# Antibody Fv variants against a Bacteroidota phage envelope protein

The target was a phage envelope protein from Bacteroidota, possibly a single domain of it.

Target sequence: MFTLEQINEAHGKVKTGAGFPYFIKVIKALGVMRYEAYIKDGHIDYYGIHNHIVKASATYEPLVIANNVKKEKFKTELLAHQQGKTDFLTFIKMCAQVGIDKWVICMDKMTCTYYDQAGNEILVEDIPPV

Starting Fv: VH: QVQLVQSGAEVKKPGASVKVSCKAFGYTFTKYAIHWVRQAPGQGLEWVGWIFPGDGDTNYAQKFQGRVTMTRDTSISTAYMELSRLRSDDTAVYYCARLDLQPQTLSIWGQGTMVTVSS VL: DIQMTQSPSSVSASVGDRVTIACRASESIIKFLNWYQQRPGKAPQLLIYAASNTESGVPSRFSGSGSGTDFTLTINSLQPEDFATYYCQQNIDIPVTFGGGTKLEIK

The predicted pose of the binder on its target:
């Protein structure tokens, strides 16, 4: 069963340019089936078989997640972030302000799905193959 | 090979404007933001702002808002930074740098353009 | 704005020495910290990204560590070509800010 140390090692060994898709390939091989990254404080829950869960602790002071979702603003700001127009903290704060609670990486589907606090799917993106 | 080549040194009087160019080679110019960073003689690095060549969007440091204009010409893969109402404390080397993604780093820099403002 | 404070502002050291440069952020930047080397008359060059990851082509004698607010650049077995000024830079928030620099003199 995978450990937080193995996941952290995968983070530290990701080559520039291979980036996120390569990281996903490595942790999938470790047995991670999905993970959930929370906007409120940056904590991450990694899920495997047999109800195995590995938790990565919060990395920043908690943000308030808005109750009203601004889906079109989110899509616009996500594109801007993917173009490099915003840094991490600007993007995370915007996500909180427009009502995004978490994103979920699903290894079976190779998707990244953004959810609000009520569990509604706001946006689904495909993860490119390696 | 990926590189950024800047225009040559400029000497200006206070009150004038200067326009520095930054020509990109070896990559798709419209996909990466160009940051501008300056360095006064003997001093550290100071961020001026960025332009995204794909759509011309910009973000300026508050200190330069109202005096700086960043533009680009995608047909010749060239970014520009224009600074108006020059003062003696605008004397600096002005660098352009490409923002690489994943992770976000400034890994490709132009050679710098010395701008001297003197009366 | 996130202020970045470097220390020392300058250091003299001999070839073969180990040198440590500190960088402190005014608030947590997690690991969103880059290190640059600037040789005299040249543009800055990226050395370290995400606090501890070495850029391609950078000699193994360079290493970075830290998280949160306190970061360190270490040069083991100093070489003559390491004479330069070193800058830290946060990339967690706009505006982008740099440390004041540390000038390393080889002697």
């Amino acid at each position: 069963m995978f450990t937080l140390e193995q996941i952290n090692e995968a983070h530290g060994k990701v080559k520039t340019g291979a980036g996120f898709p390569y990281f996903i390939k490595v942790i999938k091989a470790l047995g991670v089936m999905r993970y959930e990254a929370y906007i409120k404080d940056g904590h991450i829950d990694y899920y495997g078989i047999h109800n195995h869960i590995v938790k990565a602790s919060a990395t920043y002071e908690p943000l308030v997640i808005a109750n009203n979702v601004k889906k079109e603003k989110f899509k616009t700001e996500l594109l801007a972030h993917q173009q490099g127009k915003t840094d991490f903290l600007t993007f995370i704060k915007m996500c909180a302000q427009v009502g995004i609670d978490k994103w979920v990486i699903c290894m079976d589907k190779m998707t990244c799905t953004y959810y609000d606090q009520a569990g509604n799917e706001i946006l689904v993106e495909d993860i490119p193959p390696v | 090979q990926v590189q950024l080549v800047q225009s040559g040194a400029e000497v200006k009087k206070p009150g004038a404007s200067v326009k520095v160019s930054c020509k990109a080679f070896g990559y798709t110019f419209t996909k990466y933001a160009i940051h501008w960073v300056r360095q006064a003689p003997g001093q550290g690095l100071e961020w001026v702002g960025w332009i995204f060549p794909g759509d011309g969007d910009t973000n300026y440091a508050q200190k330069f808002q109202g005096r700086v204009t960043m533009t680009r010409d995608t047909s010749i893969s060239t970014a520009y930074m224009e600074l108006s109402r020059l003062r003696s404390d605008d004397t600096a080397v002005y660098y352009c740098a490409r923002l690489d993604l994943q992770p976000q780093t400034l890994s490709i820099w132009g050679q710098g353009t010395m701008v001297t403002v003197s009366s | 704005d996130i202020q970045m404070t470097q220390s020392p502002s300058s250091v003299s050291a001999s070839v073969g020495d180990r040198v440590t440069i500190a960088c402190r952020a005014s608030e947590s930047i997690i690991k969103f910290l880059n290190w640059y080397q600037q040789r005299p008359g040249k543009a800055p060059q990226l050395l370290i990204y995400a606090a501890s990851n070495t850029e391609s082509g950078v000699p193994s004698r360079f290493s970075g560590s830290g998280s949160g607010t306190d970061f360190t650049l270490t040069i083991n077995s100093l070489q003559p070509e390491d004479f330069a000024t070193y800058y830290c830079q946060q990339n967690i928030d706009i505006p982008v800010t740099f440390g004041g620099g540390t000038k390393l003199e080889i002697k």

The site centred on target residues 81 to 93, where a loop from Gly84 to Asp87 joined two helical stretches. Beside it lay target Thr59, Tyr60 and parts of the segment from Gly12 to Pro21. Numbering is sequential along each chain and follows no antibody scheme.

All structures and effects on binding were computed, not measured. Each mutant was built on the best design so far, called the reference, and compared with it.

## Light-chain phenylalanine 32 to tryptophan

In predicted binding, phenylalanine 32 to tryptophan was a large step backward from the starting design. Light-chain Phe32 had rested against target Phe88, whereas the mutant could not be placed reliably on the target. Tryptophan is also aromatic, but its larger double ring may not have fitted the space.

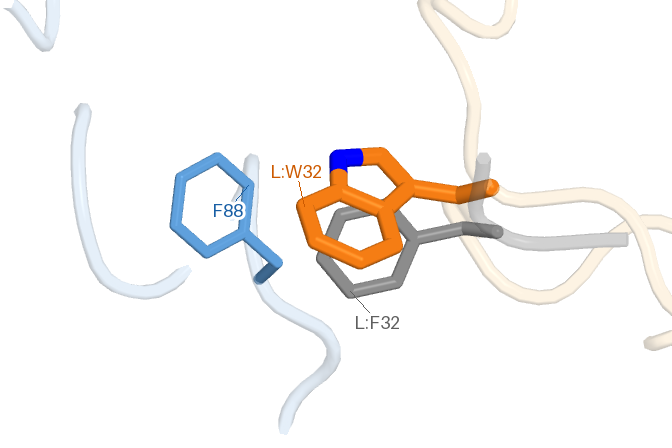
Light-chain phenylalanine 32 to tryptophan beside target Phe88, with the old side chain gray, the new one orange and target residues blue. Each close-up shows one of several predicted models, with close polar atoms joined by dashes; the description keeps to bonds found in a majority of the models.

## Light-chain isoleucine 92 to aspartate

Isoleucine 92 to aspartate gave a far worse predicted binder. Light-chain Ile92 had packed against target Phe88 and formed a backbone-to-backbone hydrogen bond with target Leu89. No dependable complex emerged for the mutant. A carboxylate is costly to strip of water and probably suited these nonpolar neighbours poorly.

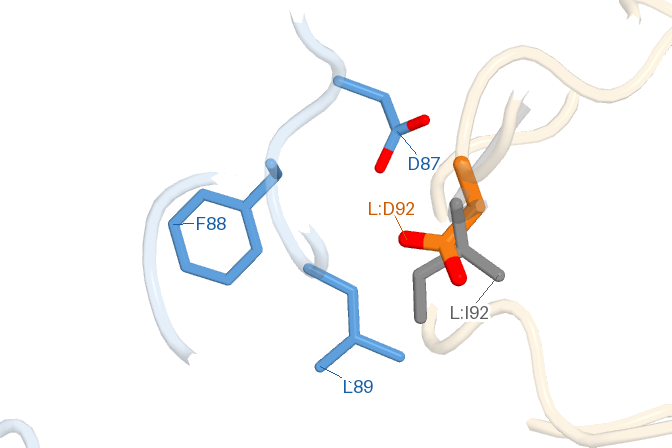
Light-chain isoleucine 92 to aspartate, with target Asp87, Phe88 and Leu89.

## Light-chain aspartate 93 to glutamate

With aspartate 93 to glutamate, we saw tighter modelled binding, and this mutant became the reference. Light-chain Asp93 had touched target Leu89 but sat close to the like charge of target Asp87. Glu93 kept the leucine contact without that close approach. Its extra methylene probably let the charge move away, easing repulsion.

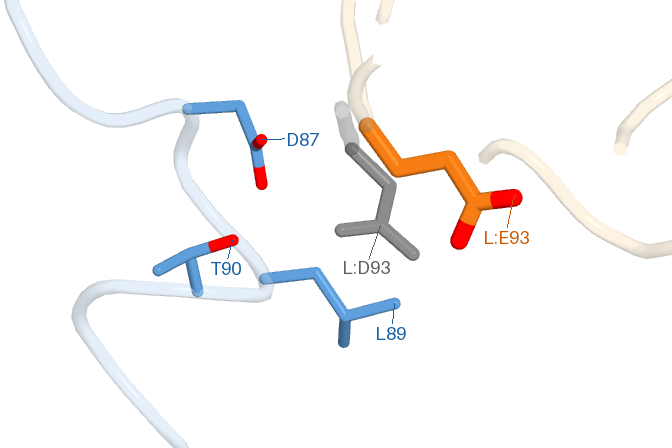
Light-chain aspartate 93 to glutamate, with target Asp87, Leu89 and Thr90.

## Light-chain isoleucine 30 to arginine and tyrosine 49 to leucine

The computed effect of isoleucine 30 to arginine with tyrosine 49 to leucine was strongly unfavorable for binding. In the reference, light-chain Ile30 lay against target Thr59 and Tyr60. Light-chain Tyr49, a framework residue, hydrogen-bonded to the backbone of target Gly12 and leaned on target Lys15.

The mutant's placement was uncertain. Arginine put a charge at a packing position and leucine lacked the tyrosine hydroxyl, so either or both could have been responsible.

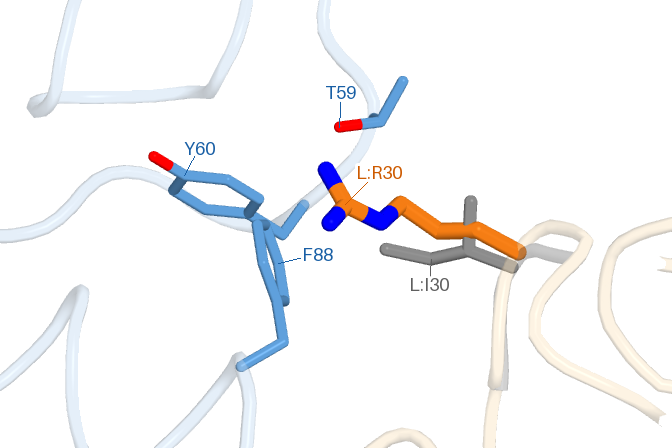
Light-chain isoleucine 30 to arginine, overlaid on the reference pose, with target Thr59, Tyr60 and Phe88.

## Light-chain phenylalanine 32 to alanine

Introducing phenylalanine 32 to alanine lowered predicted binding. Light-chain Ala32 lost the packing on target Phe88 and found no lasting replacement, while heavy-chain Pro103 lost contact with target Lys15. Two gains did not compensate: light-chain Tyr49 hydrogen-bonded to the backbone of target Val14, and light-chain Ile92 packed against target Leu89. Since both alanine and tryptophan fared worse, phenylalanine appeared well sized for this position.

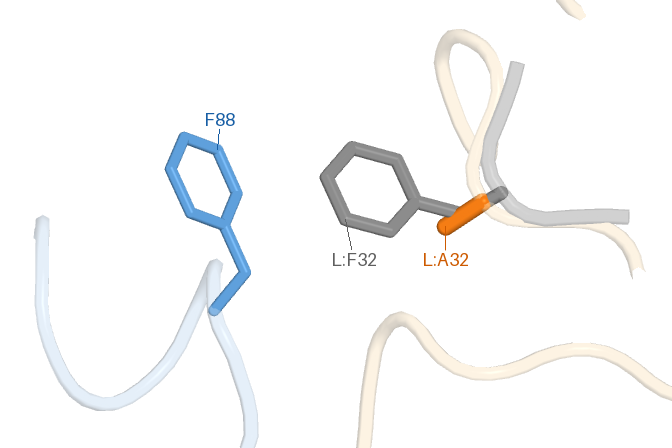
Light-chain phenylalanine 32 to alanine, with target Phe88.

## Heavy-chain tryptophan 50 to valine and light-chain tyrosine 49 to histidine

In modelled binding, tryptophan 50 to valine with tyrosine 49 to histidine fell far behind the reference. Heavy-chain Trp50 had lain against target Lys85, and light-chain Tyr49 had engaged target Gly12 and Lys15. The mutant had no convincing bound arrangement. Broad aromatic rings make good surfaces for lysine side chains, and both replacements were smaller, but their effects could not be separated.

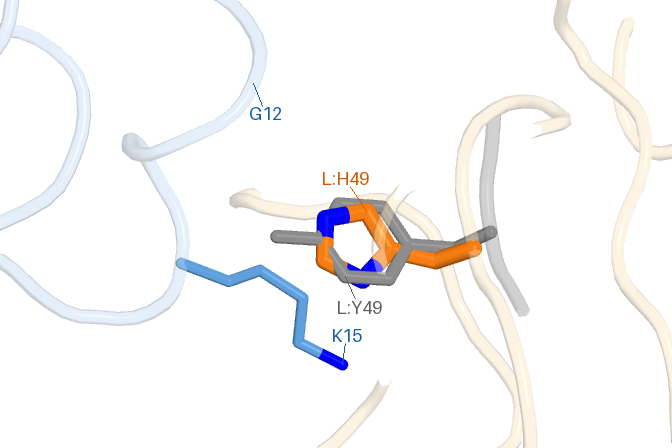
Light-chain tyrosine 49 to histidine, overlaid on the reference pose, with target Gly12 and Lys15.

## Heavy-chain aspartate 55 to glutamate

Aspartate 55 to glutamate made a worse predicted binder. Heavy-chain Glu55 retained the salt bridge to target Lys85, and light-chain Ile92 and Ile94 gained packing against target Leu89 and Asp87, respectively. These contacts did not explain the decline.

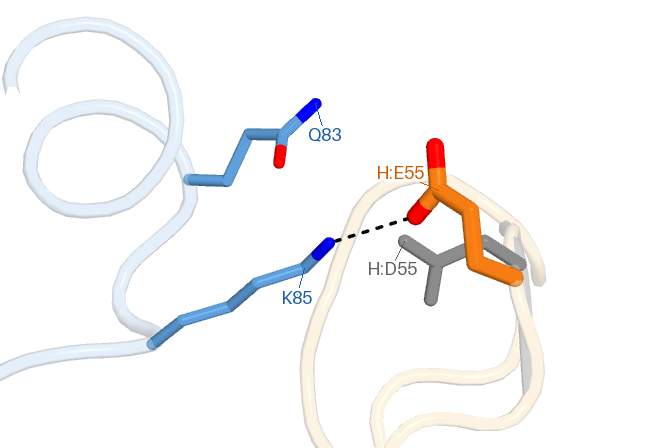
Heavy-chain aspartate 55 to glutamate, with target Gln83 and Lys85.

## Heavy-chain aspartate 55 to alanine

With aspartate 55 to alanine, we saw much looser computed binding. Alanine could not form the salt bridge that heavy-chain Asp55 had made with target Lys85, and the mutant's orientation was unresolved. Taken with the milder loss for glutamate, this suggested that the charge mattered most and that aspartate's shorter reach placed it best.

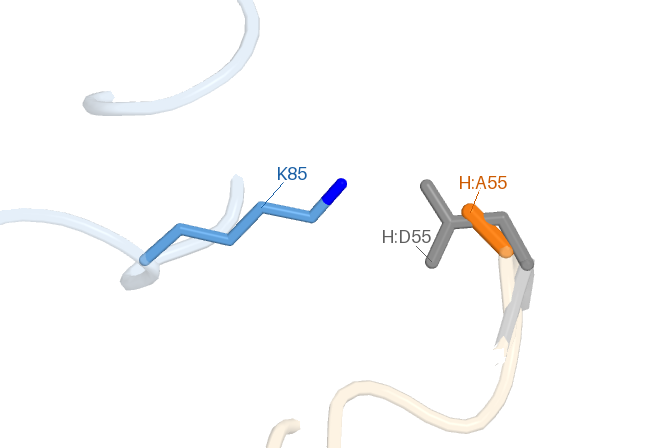
Heavy-chain aspartate 55 to alanine, overlaid on the reference pose, with target Lys85.

## Heavy-chain leucine 99 to valine

The predicted effect of leucine 99 to valine was highly unfavorable for binding. Heavy-chain Leu99 had pressed against target Gly84, and the mutant yielded no trustworthy complex. Glycine has no side chain, so a partner must reach its backbone, and valine may have been too short.

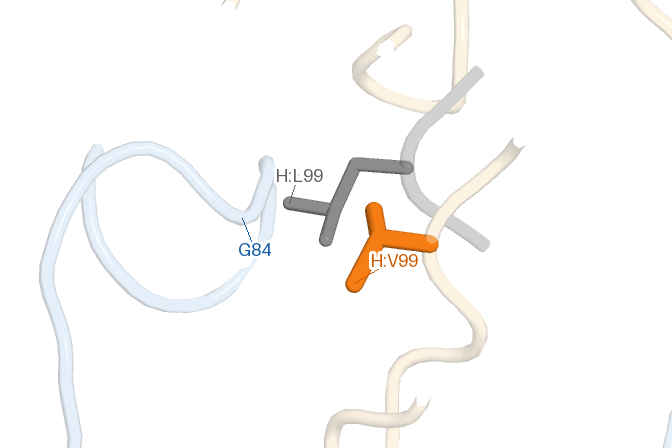
Heavy-chain leucine 99 to valine, with target Gly84.

## Heavy-chain proline 103 to aspartate

Introducing proline 103 to aspartate reduced modelled binding. Heavy-chain Asp103 kept proline's packing against target Lys15 and added a salt bridge to it. Heavy-chain Gln102 also gained packing on target Gly19, as did light-chain Ile92 on target Leu89. However, heavy-chain Gln104 lost its hydrogen bond to the backbone of target Thr86. Proline's rigid ring may have held CDR-H3 in a shape worth more than the added charge pair.

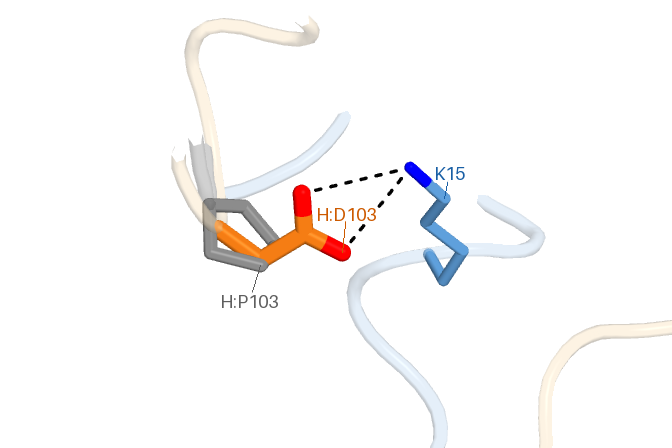
Heavy-chain proline 103 to aspartate, with target Lys15.

## Light-chain isoleucine 94 to glycine

In predicted binding, isoleucine 94 to glycine improved on the reference, and it was carried forward with light-chain Glu93. The hydrogen bond from light-chain position 94 to target Asp87 came from the backbone and survived removal of the side chain. Next door, Glu93 gained a salt bridge to target Lys93. Glycine's flexibility may have let CDR-L3 adjust to bring those charges together.

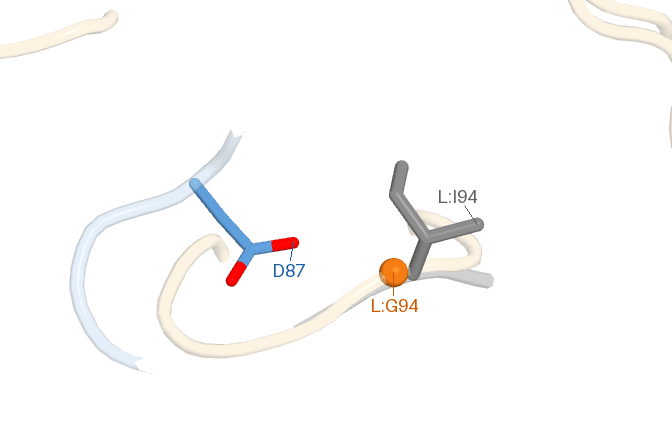
Light-chain isoleucine 94 to glycine, with target Asp87.

## Heavy-chain phenylalanine 52 to leucine

Phenylalanine 52 to leucine produced a much poorer predicted binder. Heavy-chain Phe52 had covered target Gln83 and Lys85, but the mutant could not be positioned with confidence. Leucine is also hydrophobic, so the loss suggested a need for the ring's broad, flat face.

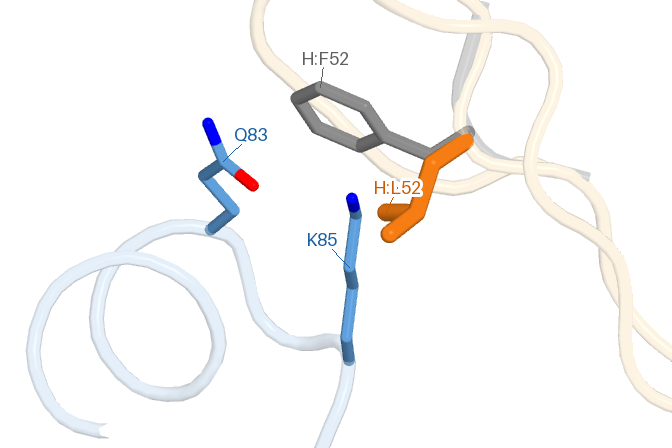
Heavy-chain phenylalanine 52 to leucine, overlaid on the reference pose, with target Gln83 and Lys85.

## Heavy-chain alanine 33 to leucine and light-chain isoleucine 92 to valine

With alanine 33 to leucine and isoleucine 92 to valine, we saw tighter computed binding, and both mutations entered the reference. Heavy-chain Ala33 had made no consistent contact, whereas Leu33 reached target Gly84 and Lys85. Light-chain Val92 kept the backbone hydrogen bond to target Leu89 and added packing against it.

Elsewhere, heavy-chain Ser107 gained a hydrogen bond to target Lys15, and light-chain Ile30 and Glu93 gained packing on target Phe88 and Lys93, respectively. The pair seemed to improve the fit on both chains, though neither mutation was tested alone.

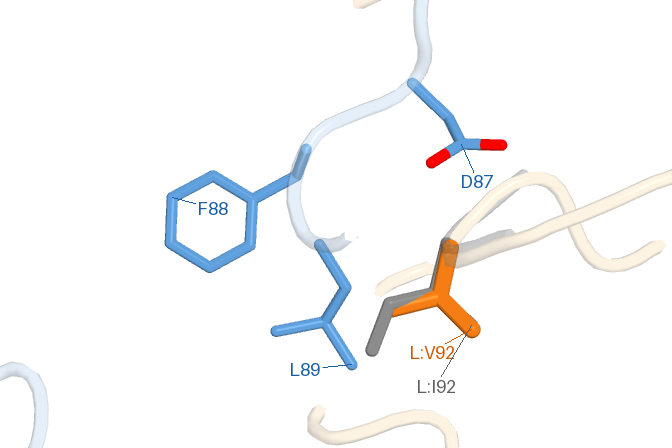
Light-chain isoleucine 92 to valine, with target Asp87, Phe88 and Leu89.

## Light-chain glutamate 93 to glycine

The modelled effect of glutamate 93 to glycine was unfavorable for binding. Light-chain Glu93 had packed against target Leu89 and Lys93 and formed a salt bridge with the latter. Gly93 only grazed target Asp87. Glutamate therefore seemed to supply useful contacts of its own, beyond avoiding aspartate's repulsion.

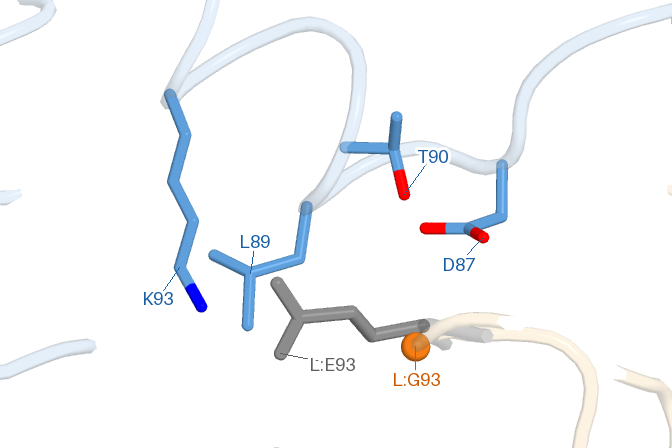
Light-chain glutamate 93 to glycine, with target Asp87, Leu89, Thr90 and Lys93.

## Heavy-chain glutamine 102 to glycine and light-chain isoleucine 30 to glycine

Introducing glutamine 102 to glycine with isoleucine 30 to glycine sharply lowered predicted binding. Heavy-chain Gln102 had rested on target Phe20 and hydrogen-bonded to its backbone, while light-chain Ile30 had contacted target Tyr60 and Phe88. No reliable binding mode was found. Lost side chains and looser loops were both plausible causes, and neither mutation could be singled out.

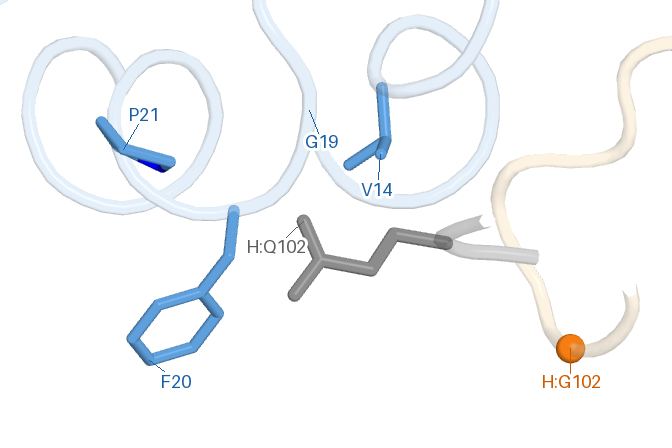
Heavy-chain glutamine 102 to glycine, overlaid on the reference pose, with target Val14, Gly19, Phe20 and Pro21.

## The final design

The best design combined heavy-chain Leu33 with light-chain Val92, Glu93 and Gly94. Its predicted binding was far better than that of the start, and its interface was modelled with confidence.

Final Fv: VH: QVQLVQSGAEVKKPGASVKVSCKAFGYTFTKYLIHWVRQAPGQGLEWVGWIFPGDGDTNYAQKFQGRVTMTRDTSISTAYMELSRLRSDDTAVYYCARLDLQPQTLSIWGQGTMVTVSS VL: DIQMTQSPSSVSASVGDRVTIACRASESIIKFLNWYQQRPGKAPQLLIYAASNTESGVPSRFSGSGSGTDFTLTINSLQPEDFATYYCQQNVEGPVTFGGGTKLEIK

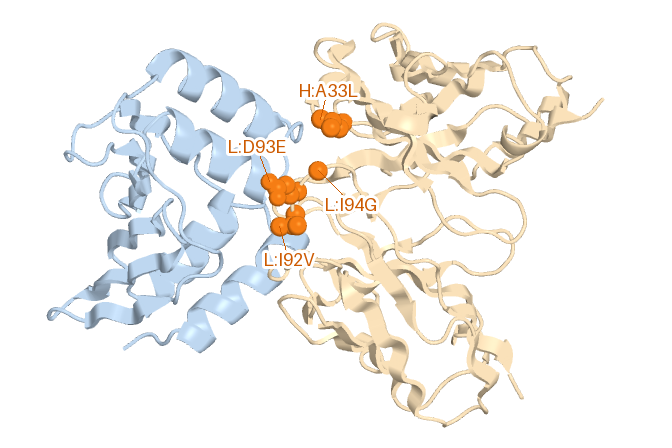
The final complex, with the target pale blue, the binder pale orange and side chains that differ from the start as orange spheres.

## What the target wanted from a binder

Around target Gln83, Gly84 and Lys85, the predictions favored a close heavy-chain enclosure: aromatic rings at 50 and 52, aspartates at 55 and 57, and leucines at 33 and 99. Around target Phe88 and Leu89, they favored nonpolar light-chain residues: Ile30, Phe32 and Val92. Light-chain Glu93, followed by a flexible Gly94, gave an acid long enough to reach target Lys93 while staying clear of target Asp87.

In the best model, target Lys15 was packed by heavy-chain Pro103 and light-chain Tyr49, paired with heavy-chain Asp100 and light-chain Glu55, and hydrogen-bonded by heavy-chain Thr105 and Ser107. Of these, only Pro103 was tested alone. Support for heavy-chain 33, 50 and 57, and for light-chain Ile30 and Val92, likewise came only from contacts or paired mutations.

The predictions argued against resizing light-chain Phe32, placing aspartate at light-chain 92 or 93, or removing the light-chain Glu93 side chain. On the heavy chain, they disfavored losing the Phe52 ring, lengthening or neutralizing Asp55, shortening Leu99, or trading Pro103 for aspartate, even with a salt bridge gained.